Scientist: How does a nanobody grip a mostly helical surface where greasy tryptophans and leucines lie among charged side chains? The target is a sigma-70 family RNA polymerase sigma factor from an unclassified Wolbachia, possibly just one domain. Both chains are numbered sequentially, without antibody numbering.

Target: MLIPTTSLCINSSTNLTQYIAEVRKFPMLSQEEEVRLAKNWHQYKDISSAHKLITSHLNLVVKIAMKFKNYGLLLMDLVMEGNMGLMHAVKKFNPDLGFRFSTYAVWWIEASIKDFILKSWSFVKIGTTQAQRKLFFSLRKIKKRILQYTNR

Starting nanobody: QVQLVESGGGLVQAGDSLTLSCAASGRYFIAYAMGWFRQHPGKEREFVASIRGPDRKTYYADSVKGRFTISRDDVKNMVYLQMNSLKPEDTAVYYCAAGENPYYVRDASYYEYWGQGTQVTVSS

Co-folded model of the target and the binder:
Amino acid sequence: MLIPTTSLCINSSTNLTQYIAEVRKFPMLSQEEEVRLAKNWHQYKDISSAHKLITSHLNLVVKIAMKFKNYGLLLMDLVMEGNMGLMHAVKKFNPDLGFRFSTYAVWWIEASIKDFILKSWSFVKIGTTQAQRKLFFSLRKIKKRILQYTNR
Amino acid sequence: QVQLVESGGGLVQAGDSLTLSCAASGRYFIAYAMGWFRQHPGKEREFVASIRGPDRKTYYADSVKGRFTISRDDVKNMVYLQMNSLKPEDTAVYYCAAGENPYYVRDASYYEYWGQGTQVTVSS
């Protein structure tokens, strides 16, 4: 009982590593499985079906969140925001549209993460012009090219 | 849980320009398709323009193409409709709408959230 603070501080990075390892265990769904689960959830509110749609895409959320890791925000926060986007997508997806759920989910996951980043960077009102938004995304693009050249 | 408030309507003369604004509340604005619809007296709402969320692709009714421009500011949660070369047939109540479906952006039935509308009157 000598290190309760150490237990609390062991840590967000270990917790994230454990989270990623766990979400990678969930199998990918075929398109036929996606449609079946989405219809069960949409028509009958079958919670098991919604849970399988969510869990099978948690690794996708991590993958998408990794694209935004260099904005100075905690990766776990980005993952949590992306998970909220995924849950919105499960709730709202119409399985009769002929599109894969994963395609629809990417729209919501990316938008939720970008919204979080934009609102976090725009806390100072004087920095929220359209030109500054354009610069924000341009700098990210330029940084990515520099990293490619430096192999970082 | 999105609330929409339009502004900028009024009485103008044919050939004038007018900018409509729509303020949206709520999280995840960037994910929504945002649209403008209008309603002439005694008629159903008709599509005017829409702009999709993350990719910002724009769509226009043929009757307004080239005269109207839709835009959005995802930091301020604002949508705009710039209306140029206004005609008397543009007279209507203009509604801002938000939809969670990014694929049926011209169809009013796929928009879940609506503002109260703003009157635009174009005199000859």
């Amino acid at each position: 009982m000598l290190i309760p603070t150490t237990s609390l501080c062991i840590n967000s990075s270990t917790n994230l590593t454990q989270y990623i390892a766990e979400v990678r265990k969930f199998p990918m769904l075929s398109q036929e499985e996606e449609v079946r689960l989405a219809k069960n959830w949409h028509q009958y509110k079958d919670i098991s079906s919604a849970h399988k749609l969510i869990t099978s895409h948690l690794n996708l959320v991590v993958k998408i969140a990794m694209k935004f890791k260099n904005y100075g925000l905690l990766l776990m926060d980005l993952v949590m925001e992306g998970n909220m986007g995924l849950m919105h997508a499960v709730k709202k997806f119409n399985p009769d549209l002929g599109f894969r759920f994963s395609t629809y989910a990417v729209w919501w996951i990316e938008a939720s993460i970008k919204d979080f980043i934009l609102k976090s960077w725009s806390f100072v009102k004087i920095g929220t012009t359209q030109a500054q938004r354009k610069l924000f995304f341009s700098l990210r693009k330029i940084k990515k090219r520099i990293l490619q050249y430096t192999n970082r | 849980q999105v609330q929409l408030v339009e502004s900028g309507g009024g009485l103008v003369q044919a050939g004038d320009s007018l900018t409509l604004s729509c303020a949206a509340s709520g999280r995840y604005f960037i994910a929504y398709a945002m649209g403008w619809f209008r309603q002439h007296p005694g008629k159903e709402r008709e599509f005017v323009a829409s702009i999709r969320g993350p990719d910002r692709k724009t769509y226009y009714a043929d009757s307004v193409k080239g005269r109207f421009t839709i835009s959005r500011d995802d930091v301020k949660n604002m949508v705009y409709l710039q209306m140029n070369s206004l005609k008397p047939e543009d007279t209507a109540v203009y509604y801002c709408a938000a939809g969670e479906n990014p694929y049926y952006v011209r169809d009013a039935s796929y928009y879940e959230y609506w503002g109260q509308g703003t009157q635009v009157t174009v005199s000859s």

Colleague: It must cover those nonpolar groups while accommodating the charges. Initially, CDR1 lies along the target's Trp108 and neighbouring helix, CDR2 covers its Trp107, and CDR3 reaches its Lys92, Leu97, Phe99 and Tyr104. Every structure and binding outcome here is computed, and none is measured.

Scientist: With that as the working design, what does R27T/Y28F do in CDR1?

Colleague: It is predicted to impair binding. Binder Arg27 forms a salt bridge with target Glu81, and binder Tyr28 rests on target Trp108 and Ser112. The swaps remove a charge and a hydroxyl. Either could matter, but the mutant has no reliable pose to inspect.

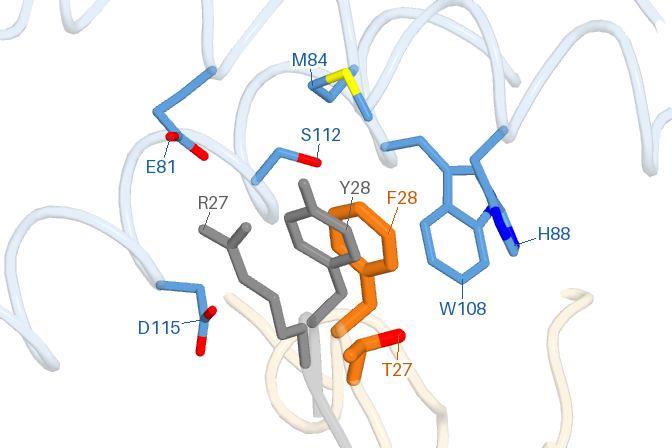
R27T/Y28F near target Glu81, Trp108 and Ser112, with old side chains gray, new ones orange and target residues blue. Only one of the repeated predictions is pictured each time, with dashes for its possible hydrogen bonds; the text counts only contacts that most of the models share.

Scientist: What about D55S/Y104D?

Colleague: Computed binding goes down. The binder's Asp55, in CDR2, touches target Trp107, while its Tyr104, in CDR3, covers target Leu97. The new placement is uncertain, though a carboxylate seems a poor partner for leucine.

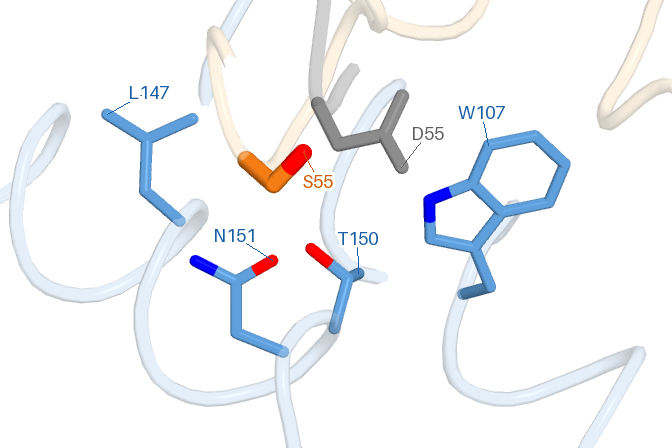
D55S with target Trp107, Leu147, Thr150 and Asn151.

Scientist: And R52Y/E100D, in CDR2 and CDR3?

Colleague: That mutant ranks lower. Binder Arg52 lies against target Trp107. Binder Glu100 pairs with target Lys92, touches Trp108 and makes a backbone hydrogen bond to target Tyr104. Tyrosine replaces a flexible cation with a ring, and aspartate shortens the acid. Without a dependable pose, I cannot separate their effects.

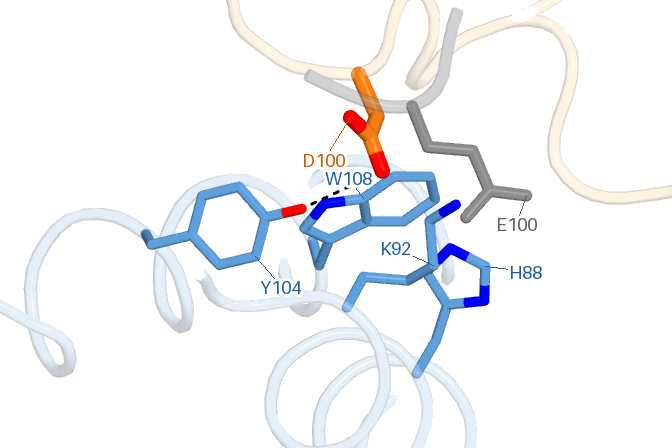
E100D among target His88, Lys92, Tyr104 and Trp108.

Scientist: How does A31L/P102D fare?

Colleague: Computed binding drops sharply. Binder Ala31, in CDR1, sits against target Trp108, and binder Pro102, in CDR3, against target Tyr104. Leucine might crowd the first contact, while aspartate puts charge beside a ring and loosens the loop. These are inferences, since no convincing complex emerges.

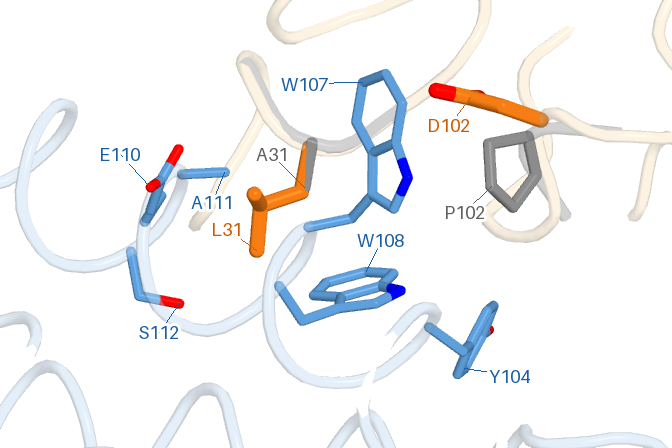
A31L/P102D overlaid on the working design's pose, near target Tyr104, Trp107 and Trp108.

Scientist: What happens with R27S/Y103K?

Colleague: The pair is predicted to impair binding. Serine cannot keep the salt bridge to target Glu81, and lysine replaces the CDR3 ring that meets target Phe99. Both are plausible costs, although the mutant's position is unresolved.

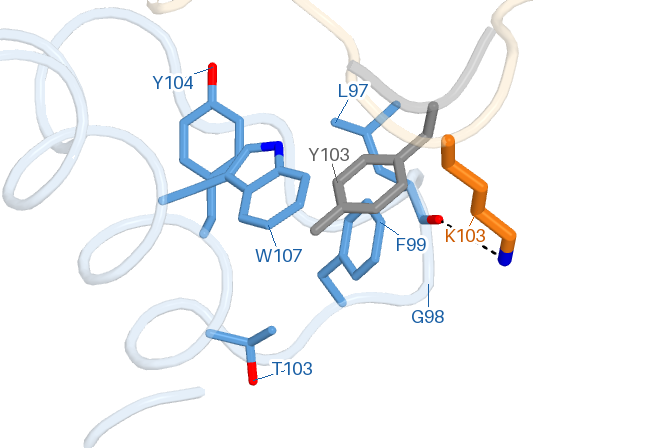
Y103K near target Leu97, Phe99 and Thr103.

Scientist: Suppose we take Y32W/P54I, in CDR1 and CDR2.

Colleague: Computed binding stays about level. Binder Trp32 only grazes target Trp108, where tyrosine sat snugly, while binder Ile54 keeps target Trp107 and adds Ala111. Hydrogen bonds appear to target His88 and the Leu97 backbone. However, binder Ile30 leaves target Ala111 and Lys114, and binder Asp55 leaves Trp107. Gains and losses may cancel, and neither swap is kept.

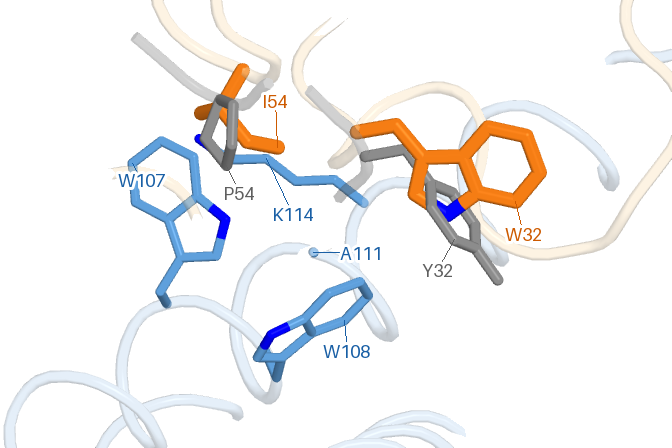
Y32W/P54I with target Trp107, Trp108, Ala111 and Lys114.

Scientist: What about two amides, D55N/Y104N?

Colleague: This ranks lower, with no trustworthy pose. Asparagine keeps roughly the shape of binder Asp55 beside target Trp107, without its charge. At binder position 104 it offers target Leu97 little nonpolar surface, so the cost there may extend to uncharged polar groups.

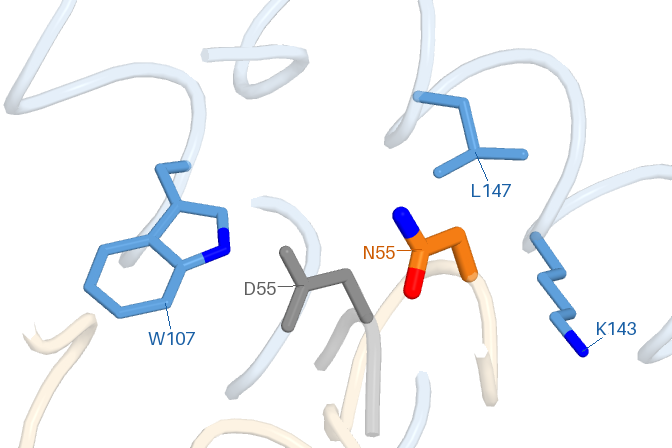
D55N with target Trp107, Lys143 and Leu147.

Scientist: Back in CDR1, what comes of Y28H/F29W?

Colleague: It is predicted to impair binding severely. Histidine changes the ring facing target Trp108 and Ser112. Binder Phe29 only brushes target Asp115, so it may mainly support its own loop, which tryptophan could distort. The mutant's pose is too uncertain to check that.

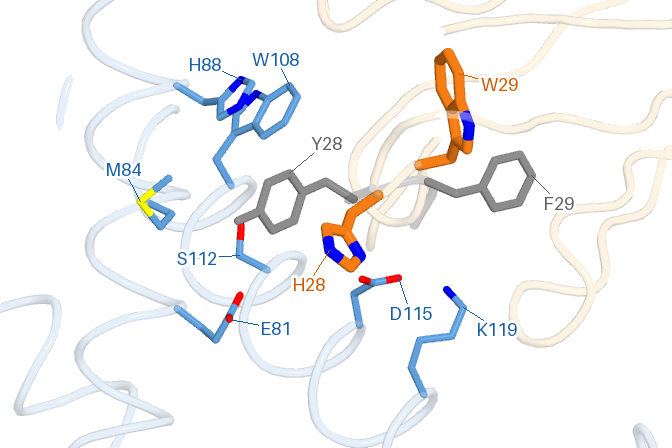
Y28H/F29W overlaid on the working design's pose, near target Trp108, Ser112 and Asp115.

Scientist: And F29I/Y104E?

Colleague: Computed binding falls steeply, and no clear pose forms. Isoleucine alters that possible CDR1 support, while glutamate gives target Leu97 another polar neighbour in place of a ring. Either could contribute.

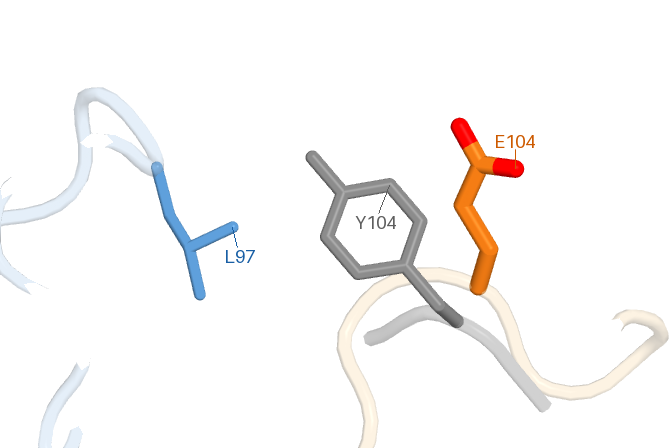
Y104E overlaid on the working design's pose, beside target Leu97.

Scientist: How does D55N/N101S compare?

Colleague: It ranks lower. Binder Asn101, in CDR3, scarcely reaches target Leu97, and the mutant cannot be placed reliably, so contacts explain little. Every mutant replacing binder Asp55 has lost ground, but always alongside another swap.

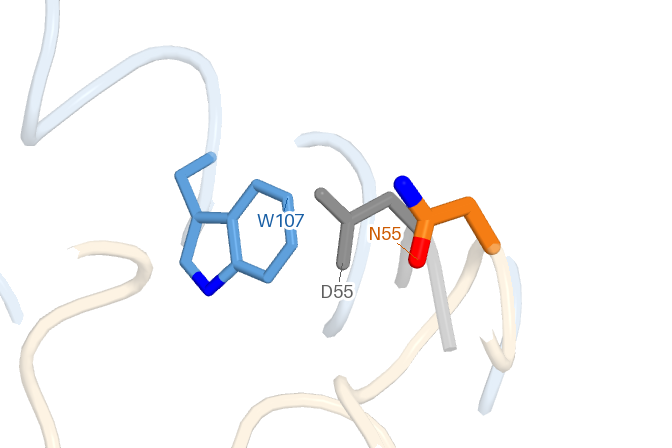
D55N beside target Trp107.

Scientist: What does Y28T/I30L give in CDR1?

Colleague: It is predicted to improve binding, and becomes the working design. Binder Thr28 still touches target Trp108 and Ser112, so those contacts need no ring. Binder Leu30 keeps isoleucine's contacts with target Lys114 and Asp115, gives up Ala111 and adds a backbone hydrogen bond to Asp115. Binder Pro54 now reaches Ala111, and framework Asp74 gains a backbone hydrogen bond to target Lys119. Together, the swaps may seat the binder better along the helix.

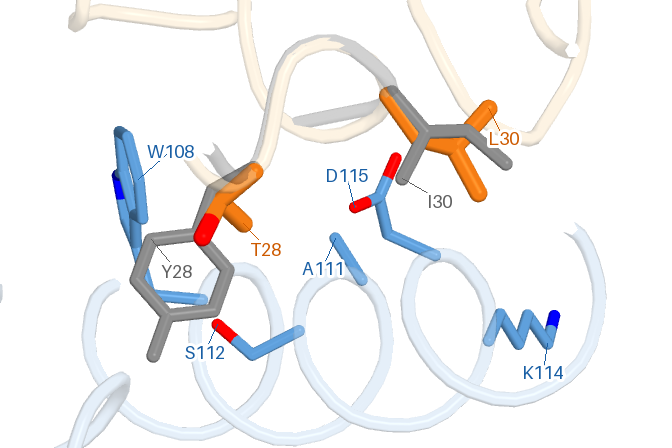
Y28T/I30L with the old binder overlaid on the new pose, beside target Trp108, Ser112, Lys114 and Asp115.

Scientist: On that background, what about P54L/E100D?

Colleague: Computed binding goes up strongly, and both swaps are carried forward. Binder Leu54 extends proline's contacts with target Trp107 and Ala111 to Glu110 and Lys114, whose carbon chains can pack against leucine. Binder Asp100 retains glutamate's contacts with target Lys92, Tyr104 and Trp108 and adds a hydrogen bond to His88. Binder Glu112 also gains a salt bridge to Lys92. E100D appeared in a lower-ranking mutant with R52Y, so its partner or background evidently matters.

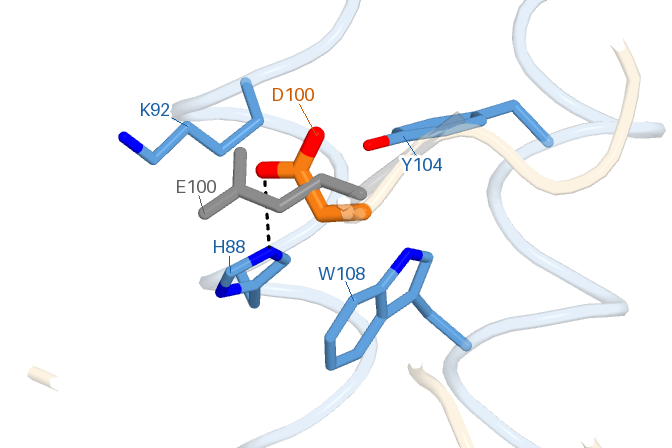
E100D with target His88, Lys92, Tyr104 and Trp108.

Scientist: What is the effect of A33V/Y104I?

Colleague: The mutant ranks higher and becomes the working design. Binder position 33, in CDR1, makes no lasting target contact with either residue. Binder Ile104 gives up tyrosine's hydrogen bond to the target Leu97 backbone but packs against both Leu97 and Phe99, while binder Tyr103 gains target Thr103. A nonpolar preference would fit the earlier aspartate, asparagine and glutamate results, though Val33 could help indirectly.

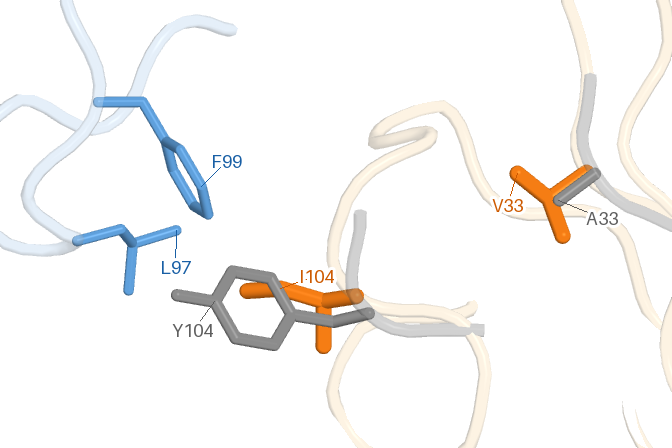
A33V/Y104I with target Leu97 and Phe99.

Scientist: How about T28P/P102F?

Colleague: Computed binding goes down sharply, despite new contacts. Binder Pro28 adds target Asp115 to Trp108 and Ser112, and binder Phe102 adds target Phe99 and Thr103 to Tyr104 and Trp107. Binder Arg27 also gains a salt bridge to Asp115. But binder Leu30 loses its backbone hydrogen bond there, and binder Leu54 leaves target Glu110 and Lys114. Removing one proline and introducing another may shift the loops at the expense of more valuable contacts.

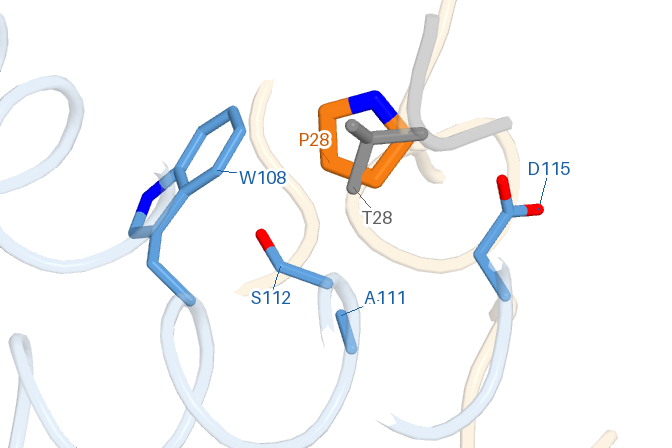
T28P near target Trp108, Ala111, Ser112 and Asp115.

Scientist: And G53A/Y103V?

Colleague: It is predicted to impair binding greatly, leaving no credible pose. Binder Gly53, in CDR2, just skims target Trp107 and may allow a turn that alanine strains. Valine could also be too short to replace binder Tyr103 against target Phe99 and Thr103.

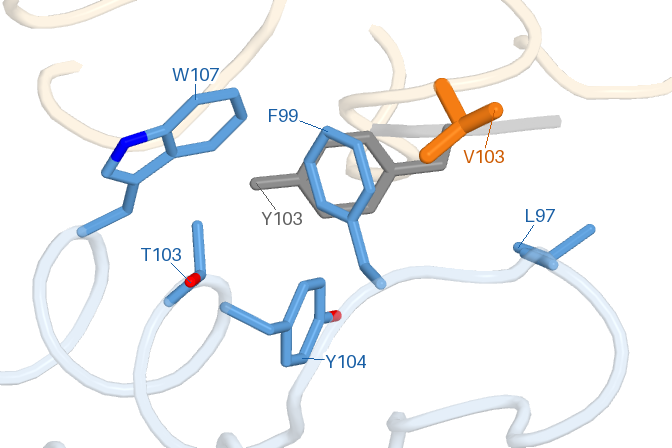
Y103V near target Leu97, Phe99 and Thr103.

Scientist: What does R52S/G53T do to CDR2?

Colleague: That mutant ranks far lower. Binder Ser52 hardly touches target Trp107, which arginine covered, and Thr53 makes as little contact as glycine. Binder Leu54 loses target Lys114, and binder Tyr103 loses target Thr103. Lost cover on the tryptophan, a strained turn, or both could explain it.

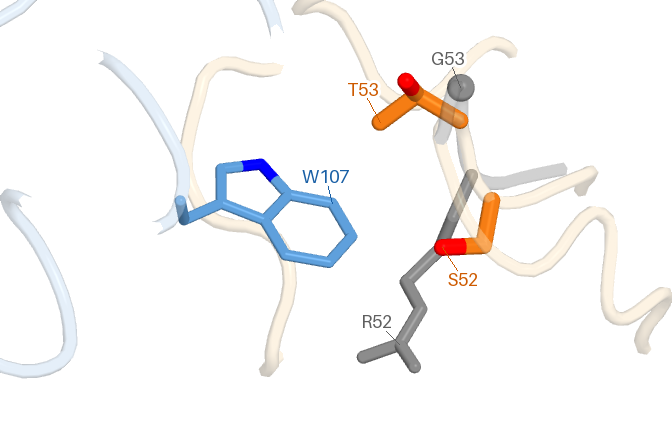
R52S/G53T beside target Trp107.

Scientist: Which design comes out best overall?

Colleague: The one carrying Y28T/I30L/A33V/P54L/E100D/Y104I. It ranks far higher than the start, with a confidently predicted interface.

Final nanobody: QVQLVESGGGLVQAGDSLTLSCAASGRTFLAYVMGWFRQHPGKEREFVASIRGLDRKTYYADSVKGRFTISRDDVKNMVYLQMNSLKPEDTAVYYCAAGDNPYIVRDASYYEYWGQGTQVTVSS

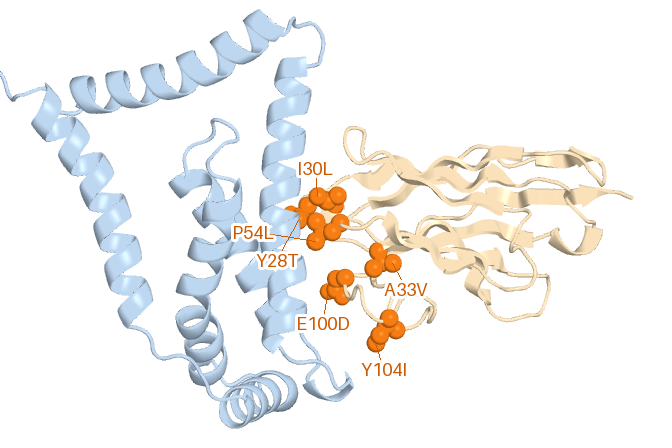
The whole final complex, with the target pale blue, the binder pale orange and side chains differing from the start as orange spheres.

Scientist: So what does this target want from a binder?

Colleague: The predictions favor close packing around its Trp107 and Trp108. The binder's Arg52, Leu54 and Asp55 cover the first, and its compact Thr28 and Ala31 join Tyr32 on the second. Its leucines at 30 and 54 meet target Lys114, while framework Val75 touches target Leu118. In CDR3, the favored set is proline at 102 against target Tyr104, an aromatic ring at 103 against Phe99, and a nonpolar side chain at 104 against Leu97 and Phe99.

Polar partners complete the fit: binder Arg27 for target Glu81, a short acid at binder 100 for target His88, and binder Glu112 for target Lys92.

The predictions discourage small polar or acidic residues at binder 104, extra bulk at 31, and replacing binder Arg27, Phe29, Arg52, Gly53, Asp55, Pro102 or Tyr103. Because the swaps come in pairs, each single-position preference remains an inference.